Interviewer: The starting design is an antibody Fv against Exosporium protein C from Bacillales.

Target: MATLVTGPIENNISGGSRPTQQVSIQIVNSDPTNTSTVLIQGYVLNRTRALYVLQSVSLNPGQVFSQMYFADLNGFEFVFTTSGTAANSTEVSVWGKSSSGQLVTAHRIVLHELTTTAT

Starting design: VH: QVQLVQSGAEVRKPGASVTVSCKTSGYITVESNVVWVRQAPGQGLEWMGVIFLLPPSTYFAQKFKGRVTLTRDTSTSTVFMELSSLRSDDTAIYYCARPGDSDDDDYLGNALAFWGQGTLVTVSS VL: DIVMTQSPLSLPVTPGEAASISCRSSQSLLYRDGNNELDWYLQKPGQSPQLLIYLASNRYTGVPHRFSGSGSGTEFTLKISRVEAEDVGVYYCMQSLLIPTFGQGTKVEIK

A model of the two together, with the target as the first chain:
């Protein structure tokens, strides 16, 4: 079991709108034979931290999960808890998307940028 | 002020469905969610699921997946819990509850500060 | 899923005595912000549950100071310094670090 976090993502209004309107979550189970489960927790950050996304997804060997979540928020954070036999072979990335569907480069979080929580 | 007012007691036969309503007050925000908890006679509290109100989405404890549905009616600020394929062991008091307001100076985390009065559902032949 | 284990399950007390209720989790409830995601509730006879303690140690609004919470990680304690007749009911801990789960409850009674 591992917990991966994006950390707090700042997304205040700039030029009349927030840069990121949705986040695209990409998850892949690279294990050839075993399954994994990922608990997805999304938080809005406004002086405090409040849960607004709760989802659990099971991934078969080689399976990919892709989902968009609302992120028109001044701040947000995503937490991914991986479990099951294939937990260590399960990878997550987070991608900010504008209202036009374009990538928001500053809100891209790939595997090596996700923080494994140890505290 | 946040208040949660639930619909009245229900009696059902096994195999039927029941719907319990929970009318909420106050402003709806991205932080607005409603949790459902049940309690069988003489038993402890059991977390059933949650509905997030803005944007709408739901999550259910594994035990209840496939039998419970949570919906909302934004025009009346009401959340509905439907439990289908009822069994006698579904006889319980059903509560709606919600976390404390995140706009307060105090951070309450996910603590359920507001509870409805409870709705008794009796399943008997 | 995180399993919450309370002890004792039944606690008869004499008014004016102290009471102590334990709650143990199957994994740490400590989040990276330093808070433990554990709350305590009291359900008085015939009533809905009411929040007593949030984030392990903070008293909710209107809760008497005779109630205190402590603990961190996997072990938590609710103490009532001087039990009163109105404190009768069932006490539950709940974790909300992951998918929320309750302890079994501790029934406090006057003997």
């Amino acid at each position: 079991m591992a917990t991966l976090v994006t950390g707090p993502i700042e997304n205040n209004i700039s030029g009349g709108s927030r840069p990121t309107q949705q986040v695209s979550i990409q998850i892949v189970n690279s294990d050839p034979t075993n399954t994994s489960t990922v608990l997805i927790q999304g938080y809005v950050l406004n002086r405090t931290r409040a849960l607004y996304v709760l989802q659990s997804v099971s991934l078969n060997p080689g399976q990919v999960f892709s989902q968009m979540y609302f992120a028109d928020l001044n701040g947000f954070e995503f937490v991914f808890t991986t479990s099951g036999t294939a937990a260590n072979s399960t990878e997550v990335s987070v991608w900010g998307k504008s209202s036009s569907g374009q990538l928001v480069t500053a809100h891209r979080i790939v595997l090596h940028e996700l923080t494994t929580t140890a505290t | 002020q946040v208040q949660l007012v639930q619909s009245g007691a229900e009696v059902r036969k096994p195999g039927a469905s029941v719907t319990v309503s929970c009318k909420t007050s106050g402003y709806i925000t991205v932080e607005s969610n409603v949790v459902w908890v049940r309690q069988a006679p003489g038993q402890g509290l059991e977390w059933m699921g949650v509905i997030f109100l803005l944007p709408p989405s739901t999550y259910f404890a594994q035990k209840f997946k496939g039998r419970v549905t949570l919906t909302r009616d934004t025009s009346t600020s009401t959340v509905f819990m439907e439990l289908s394929s009822l069994r006698s062991d579904d006889t319980a008091i059903y509560y709606c509850a919600r976390p404390g307001d995140s706009d307060d100076d105090d951070y309450l985390g996910n603590a359920l500060a507001f509870w409805g009065q409870g709705t008794l559902v009796t399943v008997s032949s | 899923d995180i399993v919450m284990t309370q002890s004792p399950l039944s606690l008869p007390v004499t008014p004016g005595e102290a009471a102590s209720i334990s709650c143990r989790s199957s994994q740490s409830l400590l989040y990276r912000d330093g808070n433990n995601e554990l709350d305590w509730y009291l359900q008085k006879p015939g009533q809905s549950p009411q929040l007593l303690i949030y984030l392990a140690s903070n008293r909710y609004t209107g809760v008497p100071h005779r109630f205190s919470g402590s603990g961190s990680g996997t072990e938590f304690t609710l103490k009532i310094s001087r039990v009163e007749a109105e404190d009768v009911g069932v006490y539950y801990c709940m974790q909300s670090l992951l998918i929320p789960t309750f302890g079994q409850g501790t029934k406090v009674e006057i003997k």

How does it sit?

Designer: All structures and outcomes here are computed predictions, not assay results. H: and L: mark the binder's heavy and light chains, each numbered sequentially; unprefixed residues are the target's.

H:F52 lies against strand residues L51 to L54, with H:Y59 alongside, covering L54 to S56. H:V30 meets V44 and L73, and H:Y107 reaches the loop at T48 and R49. L:E37 forms a salt bridge with R49, L:Y31 hydrogen-bonds to R49 and E77, and L:L98 and L:I99 rest on L39.

Interviewer: Would H:F52->K with L:L98->Y tighten or loosen the grip?

Designer: Loosen it greatly, by prediction, leaving no reliable pose. A charge replaces the ring on the largely hydrophobic strand, while a bulkier residue replaces the leucine against L39. Either could be responsible.

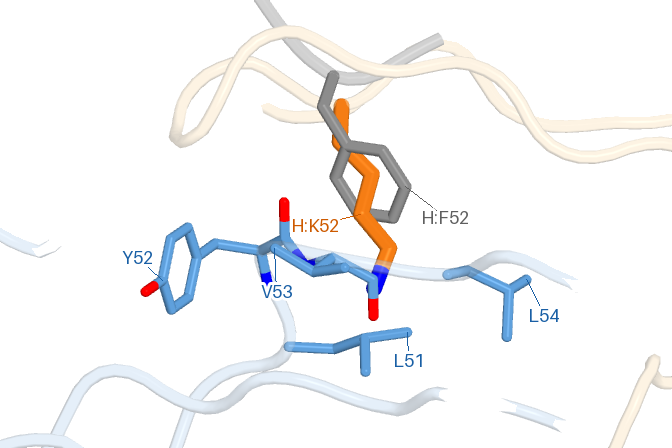
H:F52->K overlaid on the earlier pose near L51 to L54, with the old side chain gray, the new orange and the target blue. These views use one predicted model apiece and draw its polar contacts as dashes; the text goes by what most predictions agree on, which may be fewer bonds.

Interviewer: Is binding diminished with H:G100->A and L:S96->T?

Designer: No, predicted binding improves, and this candidate becomes the template for further edits. Neither position steadily touches the target, before or after. Elsewhere, H:N110 gains hydrogen bonds to the R49 and L51 backbone, and H:V30 reaches F70, while H:E31 loses V44, H:P55 loses F70 and H:Y107 loses its bond to R49. The added methyl groups may reshape the binder's loops.

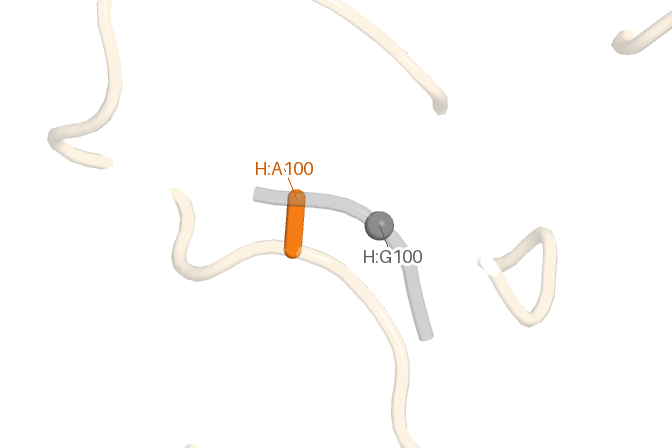
H:G100->A, with no target residue close enough to draw.

Interviewer: With H:T58->K and H:N110->Y, would it hold more firmly?

Designer: No, far less firmly in the prediction, with no dependable placement. H:T58 only grazes L54, but H:N110 supplies those backbone bonds. Tyrosine probably cannot fit where the small amide does, though the lysine may also hurt.

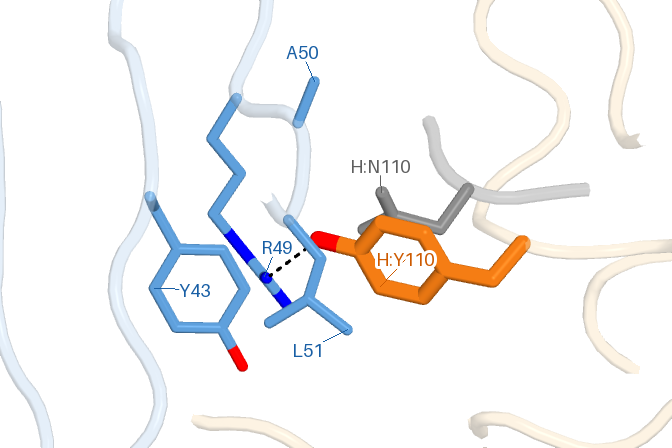
H:N110->Y near Y43, R49, A50 and L51.

Interviewer: Should H:F52->K with L:L30->I bind worse than the template?

Designer: Yes, it is predicted far worse, with no clear pose. L:L30 has no steady contact to lose, so suspicion falls on trading the ring against L51 to L54 for lysine, which is costly to bury.

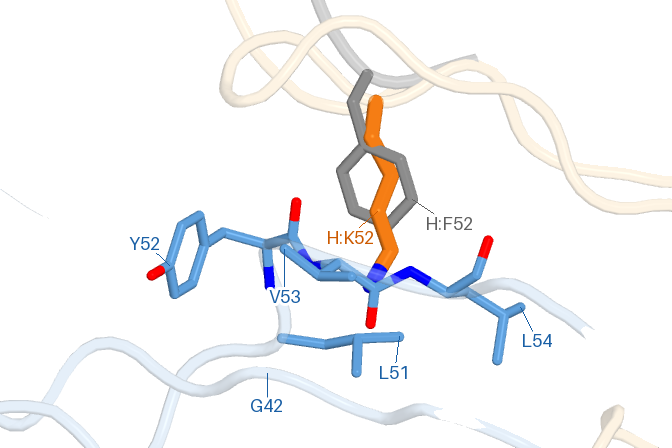
H:F52->K overlaid on the earlier pose near G42 and L51 to L54.

Interviewer: Is H:F52->T with L:Y31->A worth synthesizing for tighter binding?

Designer: No, expect much weaker binding; the pose is unresolved. Both edits remove aromatic rings, one from the strand and one from R49, E77 and V79, and alanine cannot keep the hydrogen bond to E77. Small replacements plausibly leave both patches poorly covered.

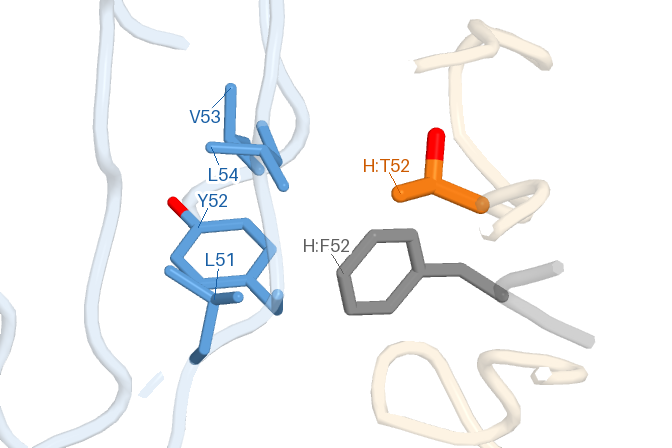
H:F52->T beside L51, Y52, V53 and L54.

Interviewer: Would H:Y59->A with H:Y107->S tighten or loosen the hold?

Designer: Neither appreciably, by prediction, so the template stays. The alanine keeps L54 but gives up Q55 and S56; the serine merely brushes T48, where tyrosine covers R47 and T48. H:N110 also loses its R49 bond. New contacts may compensate, including a salt bridge from L:D33 to R49 and L:I99 against L54.

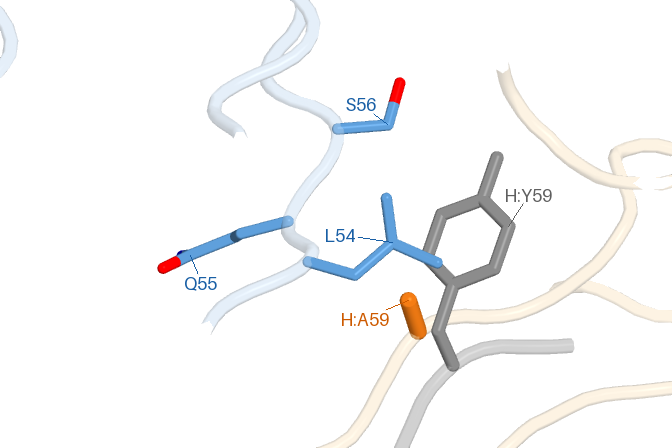
H:Y59->A beside L54, Q55 and S56.

Interviewer: Do H:D103->Y and H:D105->E diminish binding?

Designer: No, computed binding is enhanced, and both join the template. H:Y103 rests against N46, which the aspartate hardly reaches, and the longer H:E105 now just touches R47. Better reach toward this loop may outweigh H:F52 losing V53, though neither edit can take sole credit.

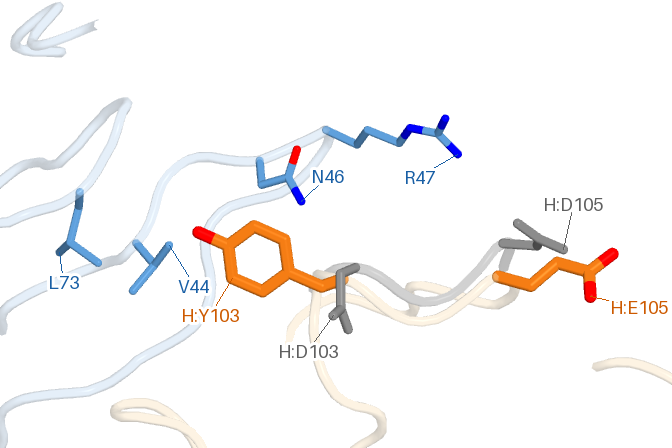
H:D103->Y and H:D105->E near V44, N46, R47 and L73.

Interviewer: Would a candidate with H:V50->R and H:Y59->V hold on more firmly?

Designer: No, its modelled hold is far weaker, and its placement uncertain. In the template, H:V50 skims L54, while H:Y59 spans L39 and L54 to S56. Since an earlier candidate tolerates alanine at H:59, a large, charged arginine beside L54 is the likelier problem.

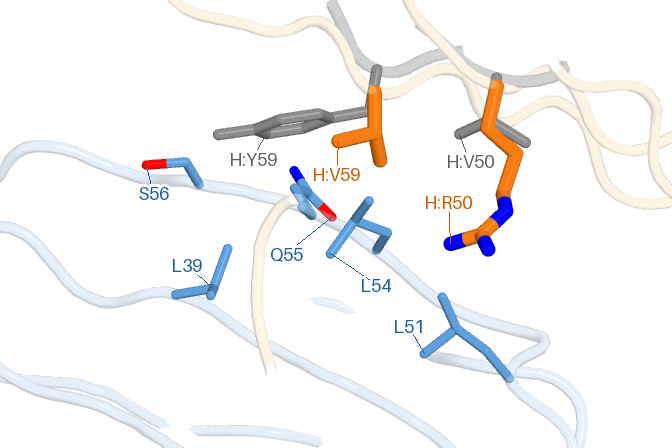
H:Y59->V and H:V50->R overlaid on the earlier pose near L39, L51 and L54 to S56.

Interviewer: Should H:F52->M with L:E37->Y bind worse than the template?

Designer: Yes, far worse by prediction, without a convincing pose. Methionine stays hydrophobic but lacks the flat ring that meets L51, Y52 and L54. Tyrosine removes the charge paired with R49. Their effects cannot be separated here.

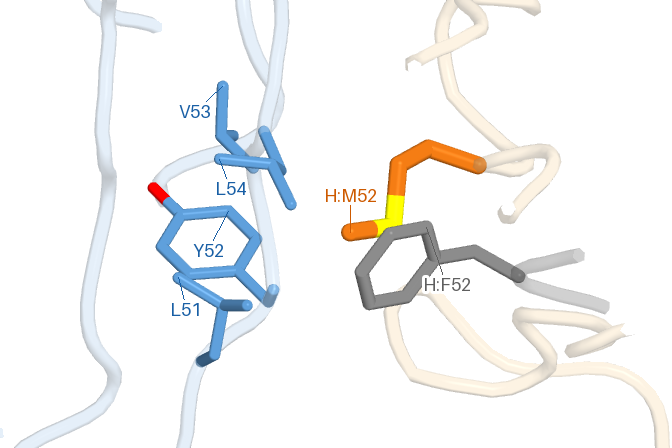
H:F52->M beside L51 to L54.

Interviewer: Is H:S102->D with L:E37->Y worth making?

Designer: No, it is expected to bind much worse, and no pose is trustworthy. H:S102 bonds to N46 through its backbone, which aspartate could in principle preserve. Removing the R49 salt bridge again looks suspect, although the new acid could disturb the binder's loop.

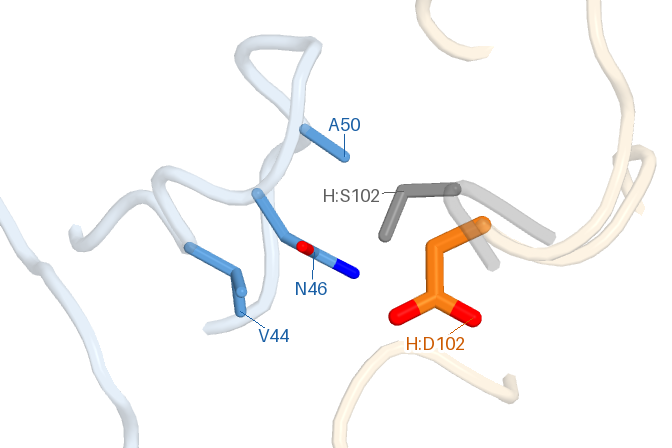
H:S102->D near V44, N46 and A50.

Interviewer: Would H:L108->T with L:I99->V tighten or loosen the grip?

Designer: Tighten it, the prediction says, and both are carried forward. The smaller valine still meets L39, and H:108 makes no steady contact either way. Elsewhere, H:E31 regains V44, H:F52 regains V53, and H:Y107 bonds to the T48 backbone. The edited residues' own contacts don't explain the gain; the loops may settle better.

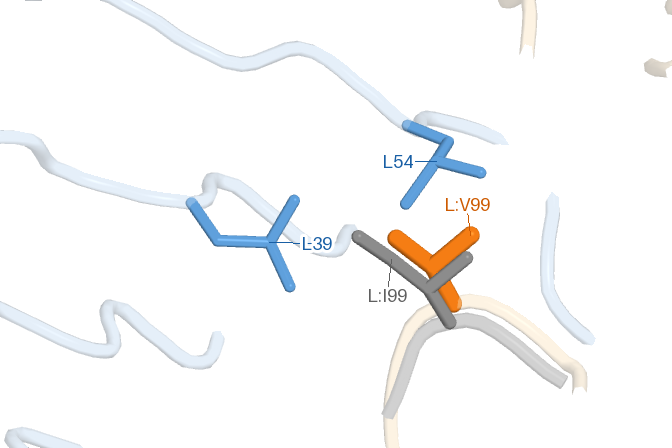
L:I99->V beside L39 and L54.

Interviewer: Is binding diminished with H:S102->E and L:Y31->R?

Designer: Yes, sharply in the prediction, and the pose moves. Neither new residue keeps a steady contact: H:102 leaves R47, and L:31 leaves R49, E77 and V79. H:Y107 also loses R47 and its bonds to T48. Arginine might pair with E77, but repulsion from R49 and the missing ring may matter more.

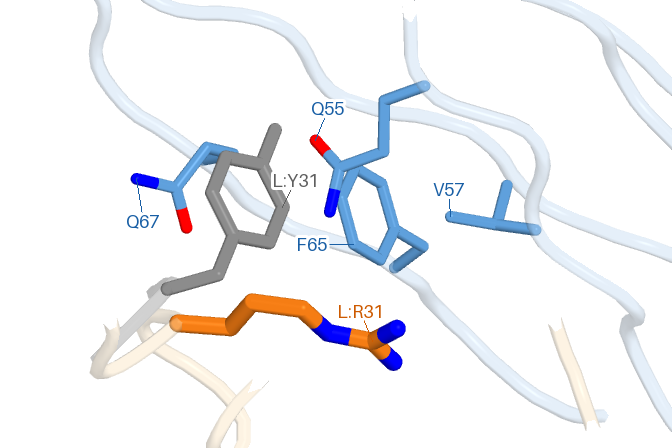
L:Y31->R near Q55, V57, F65 and Q67, with the old binder overlaid on the candidate's pose.

Interviewer: Would H:V30->A with H:Y59->R hold the target more firmly?

Designer: No, much less firmly as modelled, with no settled pose. H:V30 sits among V44, Y52, F70 and L73, a hydrophobic patch that alanine probably underfills. Arginine also brings charge to where H:Y59 meets L39 and L54.

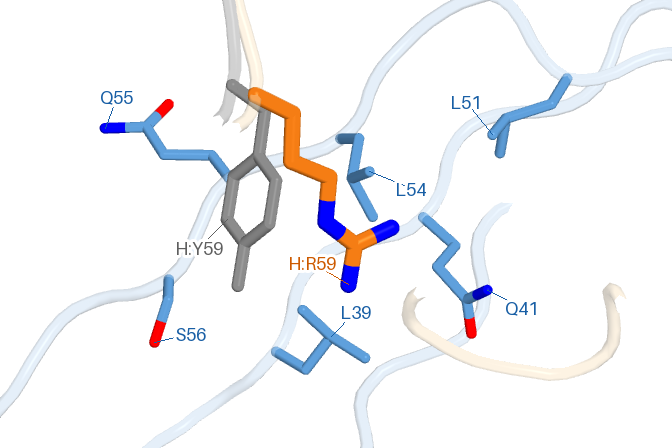
H:Y59->R overlaid on the earlier pose near L39, Q41, L51 and L54 to S56.

Interviewer: Should H:Y107->Q with L:E37->I bind worse than the template?

Designer: Yes, predicted binding falls steeply, and the placement is unreliable. Glutamine gives up the ring against R47 and T48, and isoleucine cannot form the R49 salt bridge. The earlier tolerance of serine at H:107, albeit in another template, points toward the lost acid.

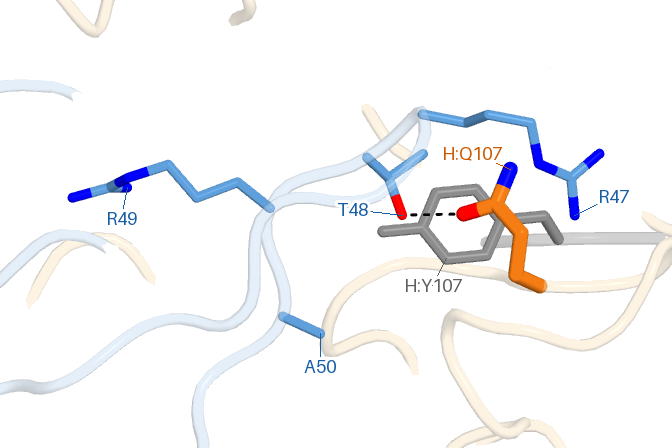
H:Y107->Q beside R47, T48, R49 and A50.

Interviewer: Which design comes out best?

Designer: The one carrying H:G100->A, H:D103->Y, H:D105->E, H:L108->T, L:S96->T and L:I99->V. It is predicted to bind far better than the start, with a confidently modelled interface.

Final design: VH: QVQLVQSGAEVRKPGASVTVSCKTSGYITVESNVVWVRQAPGQGLEWMGVIFLLPPSTYFAQKFKGRVTLTRDTSTSTVFMELSSLRSDDTAIYYCARPADSYDEDYTGNALAFWGQGTLVTVSS VL: DIVMTQSPLSLPVTPGEAASISCRSSQSLLYRDGNNELDWYLQKPGQSPQLLIYLASNRYTGVPHRFSGSGSGTEFTLKISRVEAEDVGVYYCMQTLLVPTFGQGTKVEIK

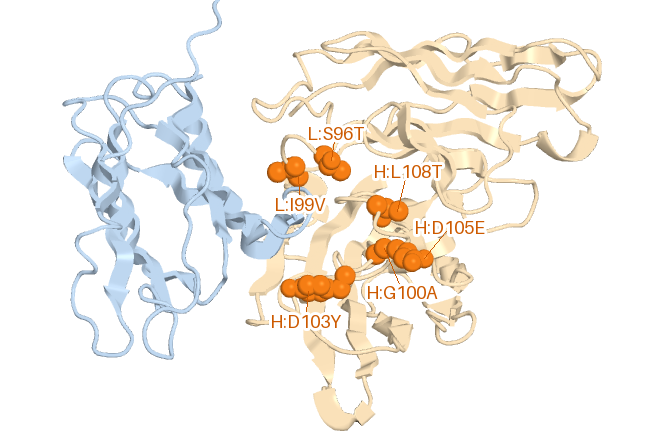
The final complex, with the target pale blue, the binder pale orange and changed side chains as orange spheres.

Interviewer: What does this target want from a binder?

Designer: The predictions favor an aromatic H:F52 on the L51 to L54 strand, a hydrophobic H:V30 by F70, and aliphatic residues at L:98 and L:99 against L39. Around R49, they favor the acid of L:E37, the ring and hydroxyl of L:Y31, and the small amide of H:N110. Gains come from the third hypervariable loop of each chain, through subtle size changes and longer reach toward N46 and R47. H:Y59 and H:Y107 appear more negotiable.

Because the edits come in pairs, these preferences are inferences. They argue against placing positive charge beside the hydrophobic strand, stripping the rings from H:52 and L:31, or removing the acid that pairs with R49.